Side-chain choices in a minibinder for aspartate/glutamate leucyltransferase

The target is an aspartate/glutamate leucyltransferase from unclassified Gammaproteobacteria, and the sequence used may be one domain of it. Its site combines a strand open to backbone pairing, a helix bearing charged and aromatic residues, and neighboring strands and loops.

Target sequence: MTSDTRSSAIPNSLAFYASEPHQCNYLPDKQALTVFADPNVPMTTAIYSRIIEYGFRRSGEYVYIPKCPDCNSCISIRIPVQEFLPSRNQRRVIKKNSDLTVRRHPASFADEHYQLYQTYLRSRHSGGGMDNPTAKDYLKFLSSSWSATVFYEIRLGDQLIGVTVVDQLHTGLSAVYTFFDPSQEKRSPGSFAILWLIEESRRLDLNWLYLGYYIPNCQKMNYKDHYRPLEAFINGQWRKYSKNQAISP

Starting minibinder, 64 residues: EPVYELTWLSEDEVEAQVGDVSVTADIDHKAFIKFFNAALAIALFNPDKAREVMKKAMEEYERN

In silico complex, binder last:
């Protein structure tokens, strides 16, 4: 026997499971169902970098894809960063924020980040009765034991304006979550973060910036439609959409 | 019980299993990615039809 007879507890396979059907969080009167990779099998950045091509996403430790019975509206999108050219409005956002710097930070706890996250959530959910997440829940949602996650700090001098949470993949960057100082909304910090990540992906000689799910007819997702060209994962294929082409399943 | 399973035969090659049907493919091949999504969706709601989809997927995969 060789070292290849090492513990059989390290399986060479990955199973996928379905959630219970439940009400869709985005479209009323629709059922939702999620397929997820077995959370007990050690995921790696190498495997995730390959299956993100299948439309999967990460949330905490979980790798999942929506497979709703009567709906195909959760559309994974990505930007081909080497082909991207900013619009006039996007160039204005870049120029308006030329006084900001962006710094890498490990995906670890920083009280300043957590305080900003809590402030951001309260501003987004003030009428909704939201729980105040613990520091543990905060990190659990944004990072994982296996992902190559980075927190990019967006700063005006020493002042923290925002944080964009990113997974580093073999072929691209994946934007996980962005939170920012609500008083700075006029800077368009969400748009700036995406535009900065596009340029960072180019600097790293990567192919893609993955932006998660776009939902047609959902105004909260309108901003994702503005970065062109983009690719959308429809019917098992990444399809390119140029400026003024509607994303349609 | 799982709705789909991938077993690595090598760095790039997987055996994909849906119900009692399995196929071998390159995990990065565009035709396989396309039919993985179709097979997964169908296996959730109509396992017998998923068998037919997997057969057609392999025909397109081998053509490309």
């Amino acid at each position: 026997m060789t070292s290849d007879t090492r513990s059989s507890a390290i399986p060479n396979s990955l199973a996928f499971y379905a959630s219970e059907p439940h009400q869709c969080n985005y479209l009323p009167d629709k059922q939702a169902l999620t397929v997820f990779a077995d959370p007990n099998v050690p995921m790696t950045t190498a495997i995730y970098s390959r299956i993100i091509e299948y439309g999967f996403r990460r949330s905490g430790e979980y790798v999942y894809i929506p497979k709703c019975p009567d709906c195909n509206s959760c559309i994974s999108i990505r930007i081909p960063v080497q082909e991207f050219l900013p619009s006039r409005n996007q160039r204005r956002v870049i120029k308006k924020n030329s006084d900001l710097t962006v710094r890498r930070h490990p995906a670890s706890f920083a009280d300043e980040h957590y305080q900003l996250y809590q402030t951001y959530l309260r501003s987004r959910h003030s009428g909704g009765g939201m729980d105040n997440p613990t520091a543990k829940d905060y990190l659990k949602f944004l990072s994982s034991s296996w992902s190559a996650t980075v927190f990019y700090e967006i700063r005006l001098g020493d002042q923290l304006i925002g944080v964009t949470v990113v997974d580093q993949l073999h072929t691209g960057l994946s934007a996980v979550y962005t939170f920012f100082d609500p008083s700075q909304e006029k800077r368009s910090p969400g748009s700036f973060a995406i535009l900065w990540l596009i340029e960072e992906s180019r600097r790293l000689d990567l192919n893609w910036l993955y932006l998660g799910y776009y939902i047609p007819n959902c105004q909260k997702m309108n901003y994702k439609d503005h970065y062109r060209p983009l690719e959308a994962f429809i019917n098992g294929q990444w399809r390119k959409y140029s400026k003024n082409q509607a994303i349609s399943p | 019980e799982p709705v789909y399973e991938l077993t690595w035969l090598s760095e790039d090659e997987v055996e994909a299993q849906v119900g009692d049907v399995s196929v071998t493919a390159d995990i990065d091949h565009k035709a396989f990615i396309k039919f993985f999504n179709a097979a997964l969706a169908i296996a959730l709601f109509n396992p017998d039809k998923a068998r037919e989809v997997m057969k057609k997927a392999m025909e397109e995969y081998e053509r490309n």

All structures and effects on binding described here are computed estimates, not measurements. At the start, the binder's first strand pairs with target residues Asn12 to Phe16, a loop reaches target Arg50, and the first helix lies across target Tyr54, Phe233 and Val35. Each candidate adds substitutions to the baseline, the best binder so far, and is compared with it.

What follows from Y4L/I27T/D28E, in the first strand and the loop before the first helix? Predicted affinity falls sharply, and the baseline stays. Leu4 keeps the backbone hydrogen bond to target Phe16 but loses the packing. Thr27 trades contact with target Tyr54 for a hydrogen bond to target Arg50, which loses its salt bridges to binder residues 12 and 28. Those lost charge pairs may contribute, though no substitution is isolated.

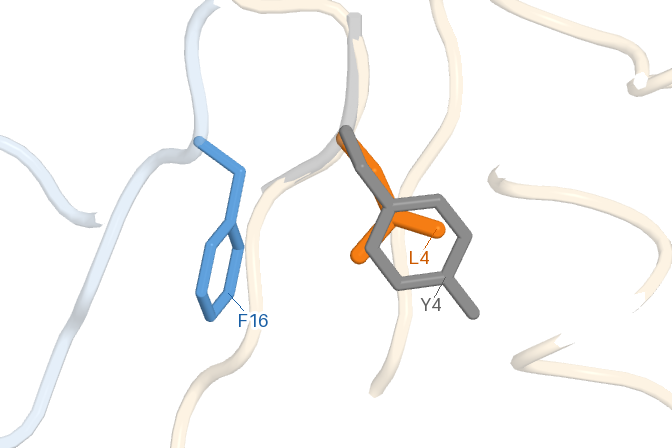
Y4L beside target Phe16, with the old side chain gray, the new one orange and the target blue. The close-ups each come from a single predicted structure, whose polar contacts are dashed; the description keeps to bonds found in a majority of the models.

Does V53G, in the second helix, make a difference? Predicted binding is essentially unchanged, and valine stays. Neither residue makes steady contact with the target.

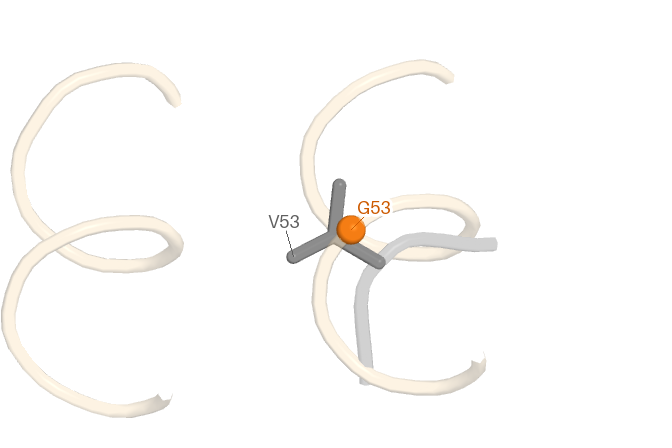
V53G, with no target residue near enough to draw.

How does E5D/L6K/L44M, spanning the first strand and first helix, fare? It scores far below the baseline and is dropped. The model cannot place it reliably, so its contacts are unknown. Binder Glu5 had touched target Ser13 and Ala15, while the leucines met target Phe16, Leu33 and Val35. A charged lysine beside the aromatic ring is one plausible cost.

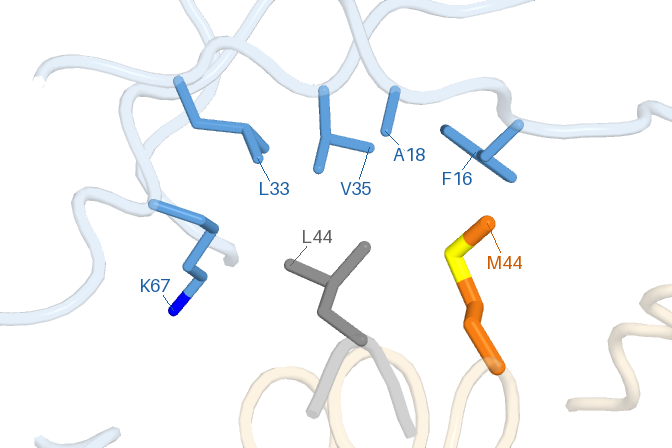
L44M laid onto the earlier pose, near target Leu33, Val35 and Lys67.

What about V3I/Y4L/E5R, all in the first strand? Predicted affinity rises, and this candidate becomes the baseline. Ile3 packs against target Val35 in place of Tyr17, and both Ile3 and Leu4 pair with and lean on target Phe16. Arg5 keeps the hydrogen bond to target Ser13, and binder Leu6 adds one through its backbone. Some packing on Ser13 is lost, as is binder Asn37's bond to target Tyr54. The gain belongs to the set.

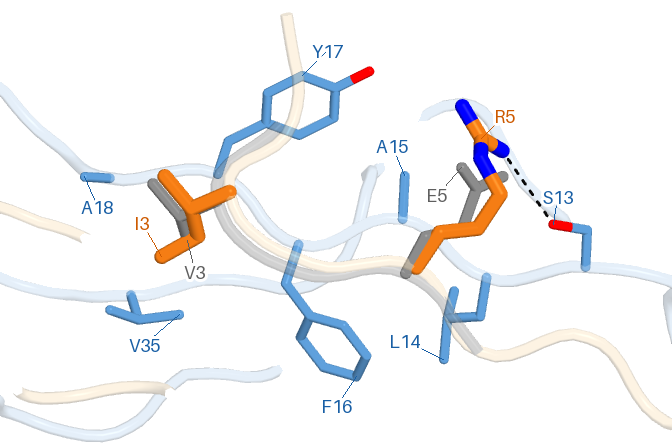
V3I and E5R along target Ser13 to Ala18, with Val35.

Where does T7S/I33L/A41L, in the first strand and first helix, land? Far below the baseline, which is retained. Ser7, like threonine, only grazes the target. Leu33 keeps its predecessor's partners and adds target Gly236, while Leu41 rests on target Lys67, which alanine hardly reached. These added contacts do not explain the decline.

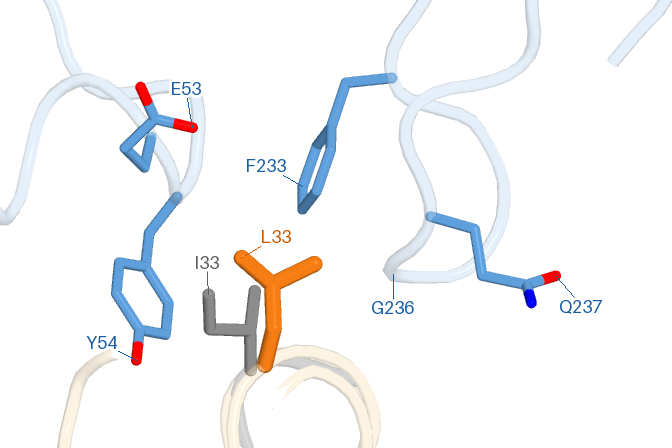
I33L among target Glu53, Tyr54, Phe233 and Gly236.

What does L4E/L6W/F32H do to the same strand and helix? The predicted effect is strongly negative, and the candidate is set aside with no dependable pose. The leucines had covered target Phe16, and binder Phe32 had met target Tyr54. Added charge, bulk or polarity could each disturb this hydrophobic fit.

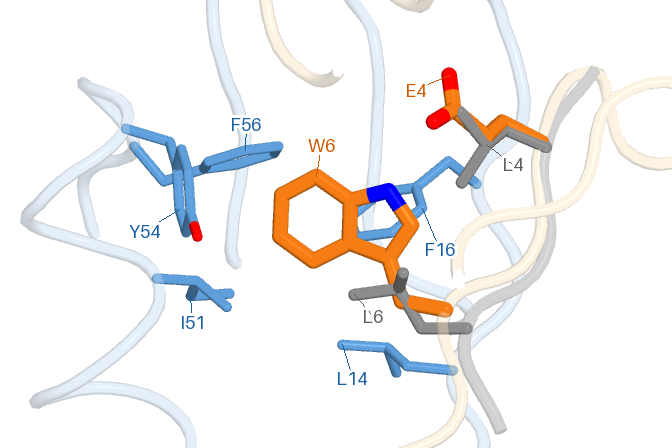
L6W and L4E near target Leu14, Phe16, Tyr54 and Phe56.

And L4Y/T7S/F36L, which adds a ring to the strand and removes one from the helix? Predicted binding is greatly reduced, so the baseline holds. No clear docking arrangement emerges. Binder Phe36 had bridged target Phe16, Tyr54 and Phe56, an aromatic cluster that leucine may be too small to span.

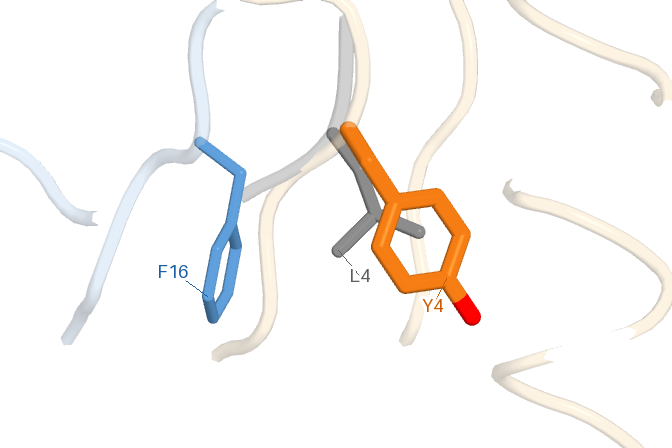
L4Y beside target Phe16.

How does the design respond to L6R/I33K/A41I, again in the first strand and helix? Predicted affinity falls steeply, and the candidate, whose placement is uncertain, is discarded. Binder Leu6 had lain against target Phe16, and binder Ile33 against target Glu53, Tyr54 and Phe233. Burying positive charges among those rings may be costly.

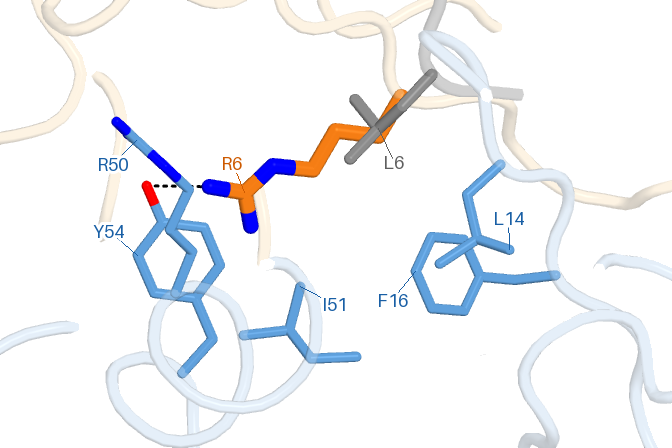
L6R near target Leu14, Phe16, Arg50 and Tyr54.

Does V53G matter on the present baseline? The predicted effect is about neutral, and it is not adopted. This second-helix position again has no lasting target contact with either residue.

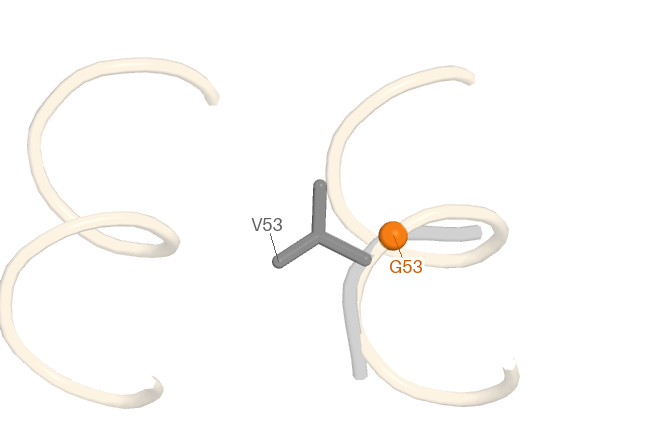
V53G, with no target residue within drawing range.

What comes of I3V/I33A/N46Q, in the strand, the first helix and the following loop? Predicted binding is improved, and all three carry forward. Val3 returns from target Val35 to Tyr17, and position 46 stays off the interface. Ala33 lets go of target Glu53 but still meets Tyr54 and Phe233. Binder Lys34 gains a backbone hydrogen bond with target Gly236, and binder Asn37 regains its bond to the Tyr54 backbone. The small alanine may let the helix settle closer, though it is not tested alone.

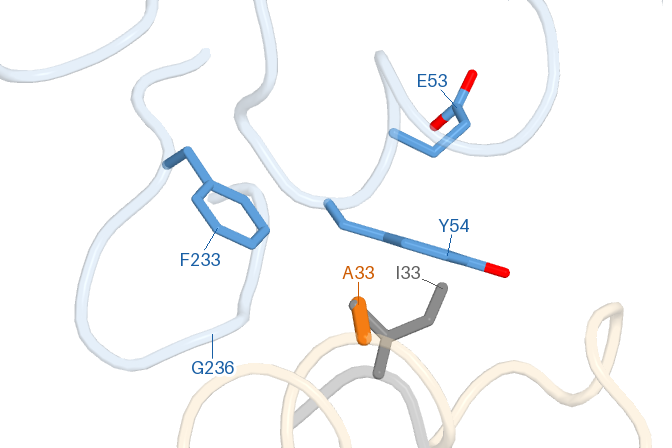
I33A near target Glu53, Tyr54, Phe233 and Gly236.

What happens with L4Y alone, restoring the strand's original tyrosine? It scores below the baseline, so leucine remains. Both residues pair with the backbone of target Phe16 and pack against it. The comparison isolates a preference for leucine, but the contacts do not reveal why.

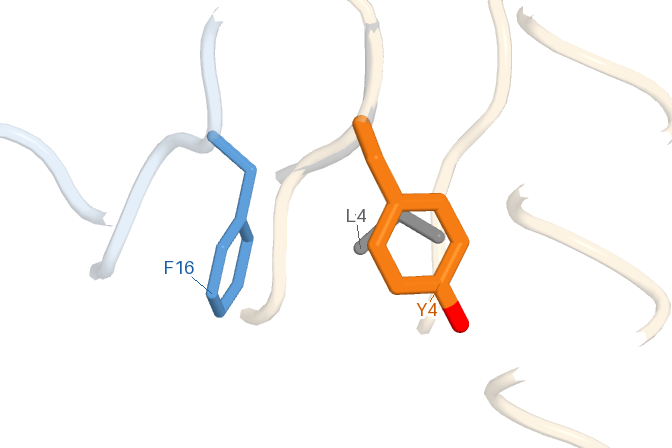
L4Y next to target Phe16.

How does V3L/D28Y/F36I, across strand, loop and helix, compare? Predicted affinity falls a long way, and none of it is kept. Leu3 shifts its packing from target Phe16 and Tyr17 to Ala18 and Val35. Tyr28 touches target Arg50 but cannot form aspartate's salt bridge. Ile36 retains only Tyr54 of the target's aromatic cluster. Losing both the charge pair and the ring's reach probably contributes.

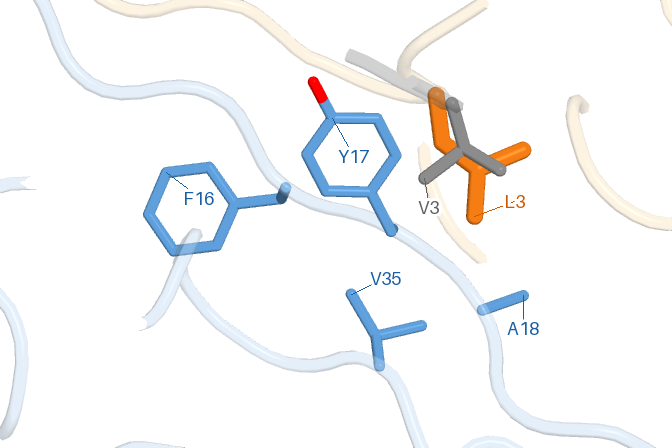
V3L near target Phe16, Tyr17, Ala18 and Val35.

What does V53G do in the baseline that carries Ala33? Predicted affinity rises, and glycine joins the baseline. Position 53 still has no steady target contact, although binder Trp8 gains packing against target Ser13. Since the same substitution was neutral earlier, any benefit seems indirect and dependent on context.

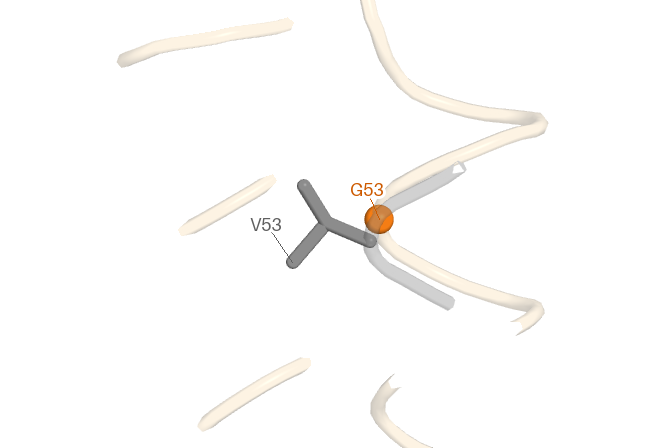
V53G, with no target residue close enough to show.

What is the effect of F45H, at the end of the first helix? Predicted binding is about unchanged, and phenylalanine stays. Histidine only brushes target Pro69, where phenylalanine packed, and binder Trp8 loses its packing with target Ser13. The Pro69 contact appears to contribute little.

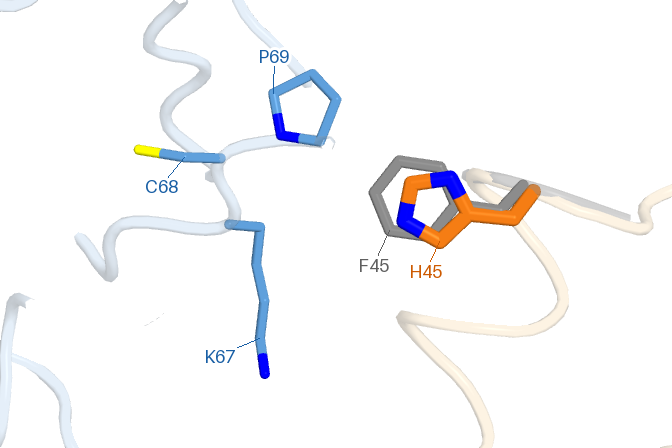
F45H beside target Lys67, Cys68 and Pro69.

How does L4W/K34Y/N37G, in the first strand and helix, turn out? The predicted effect is negative and large, leaving the baseline in place. Trp4 reaches beyond target Phe16 to Tyr54 and Phe56, while binder Phe36 loses Phe16, suggesting competition for space. Tyr34 loses the backbone bond to target Gly236, and Gly37 gives up asparagine's hydrogen bonds to target Tyr54 and Lys67. The extra aromatic packing apparently cannot compensate.

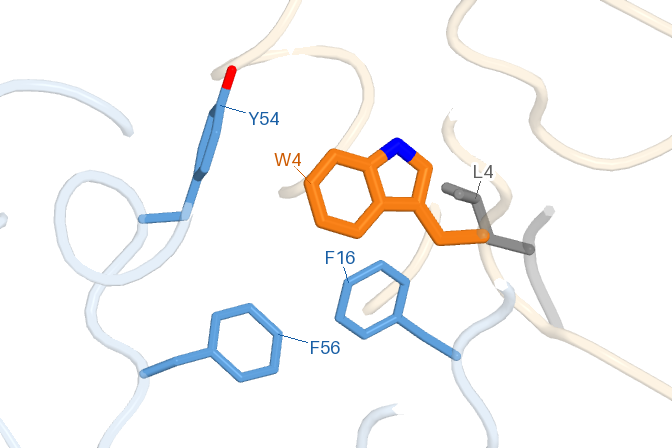
L4W with target Phe16, Tyr54 and Phe56.

What results from L4E/R5Y/I27M, in the strand and loop? It scores far below the baseline and is not carried forward. Glu4 keeps backbone pairing but stops packing against target Phe16. Tyr5 exchanges the hydrogen bond to target Ser13 for packing on Ala15, and Met27 loses isoleucine's contact with target Arg50. Each loss could play a part.

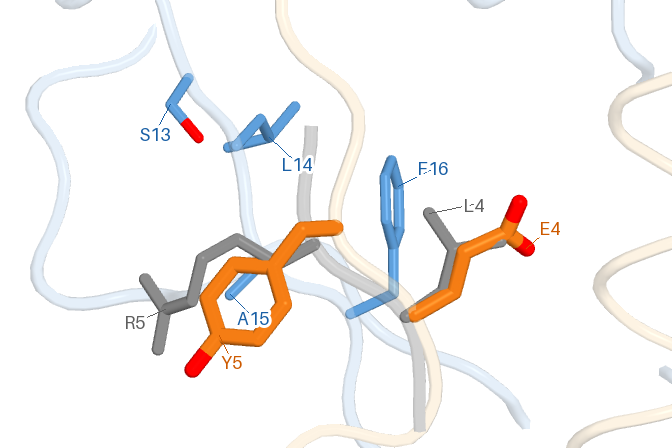
L4E and R5Y along target Ser13 to Phe16.

The best design overall carries Y4L/E5R/I33A/N46Q/V53G. Its predicted binding is greatly improved over the start, and its interface is modelled with confidence.

Final sequence: EPVLRLTWLSEDEVEAQVGDVSVTADIDHKAFAKFFNAALAIALFQPDKAREGMKKAMEEYERN

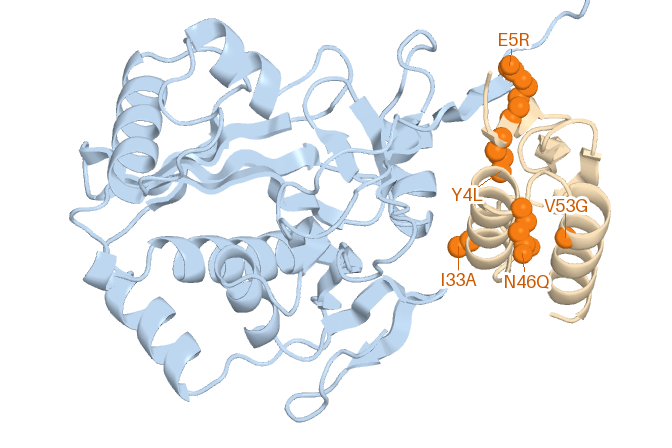
The final complex, with the target pale blue, the binder pale orange and side chains that differ from the start as orange spheres.

The predictions favor a binder strand that pairs with target Asn12, Leu14 and Phe16. Along it, they favor valine or isoleucine at position 3, leucines at 4 and 6 against target Phe16, and a side chain at 5 that can hydrogen bond to target Ser13. In the binder's loop and helix, the preferred arrangement has Asp28 paired with target Arg50, Phe32 on target Tyr54, Phe36 spanning the aromatic cluster, a small residue at 33, Lys34's backbone bonded to target Gly236, and Asn37 bonded to target Tyr54 and Lys67.

The predictions argue against charges at binder positions 4, 6 and 33, larger rings at 4, aliphatic replacements for Phe36, and giving up the polar contacts of Asp28 or Asn37. Most of these preferences are inferred from grouped substitutions, with leucine over tyrosine at position 4 the most directly supported.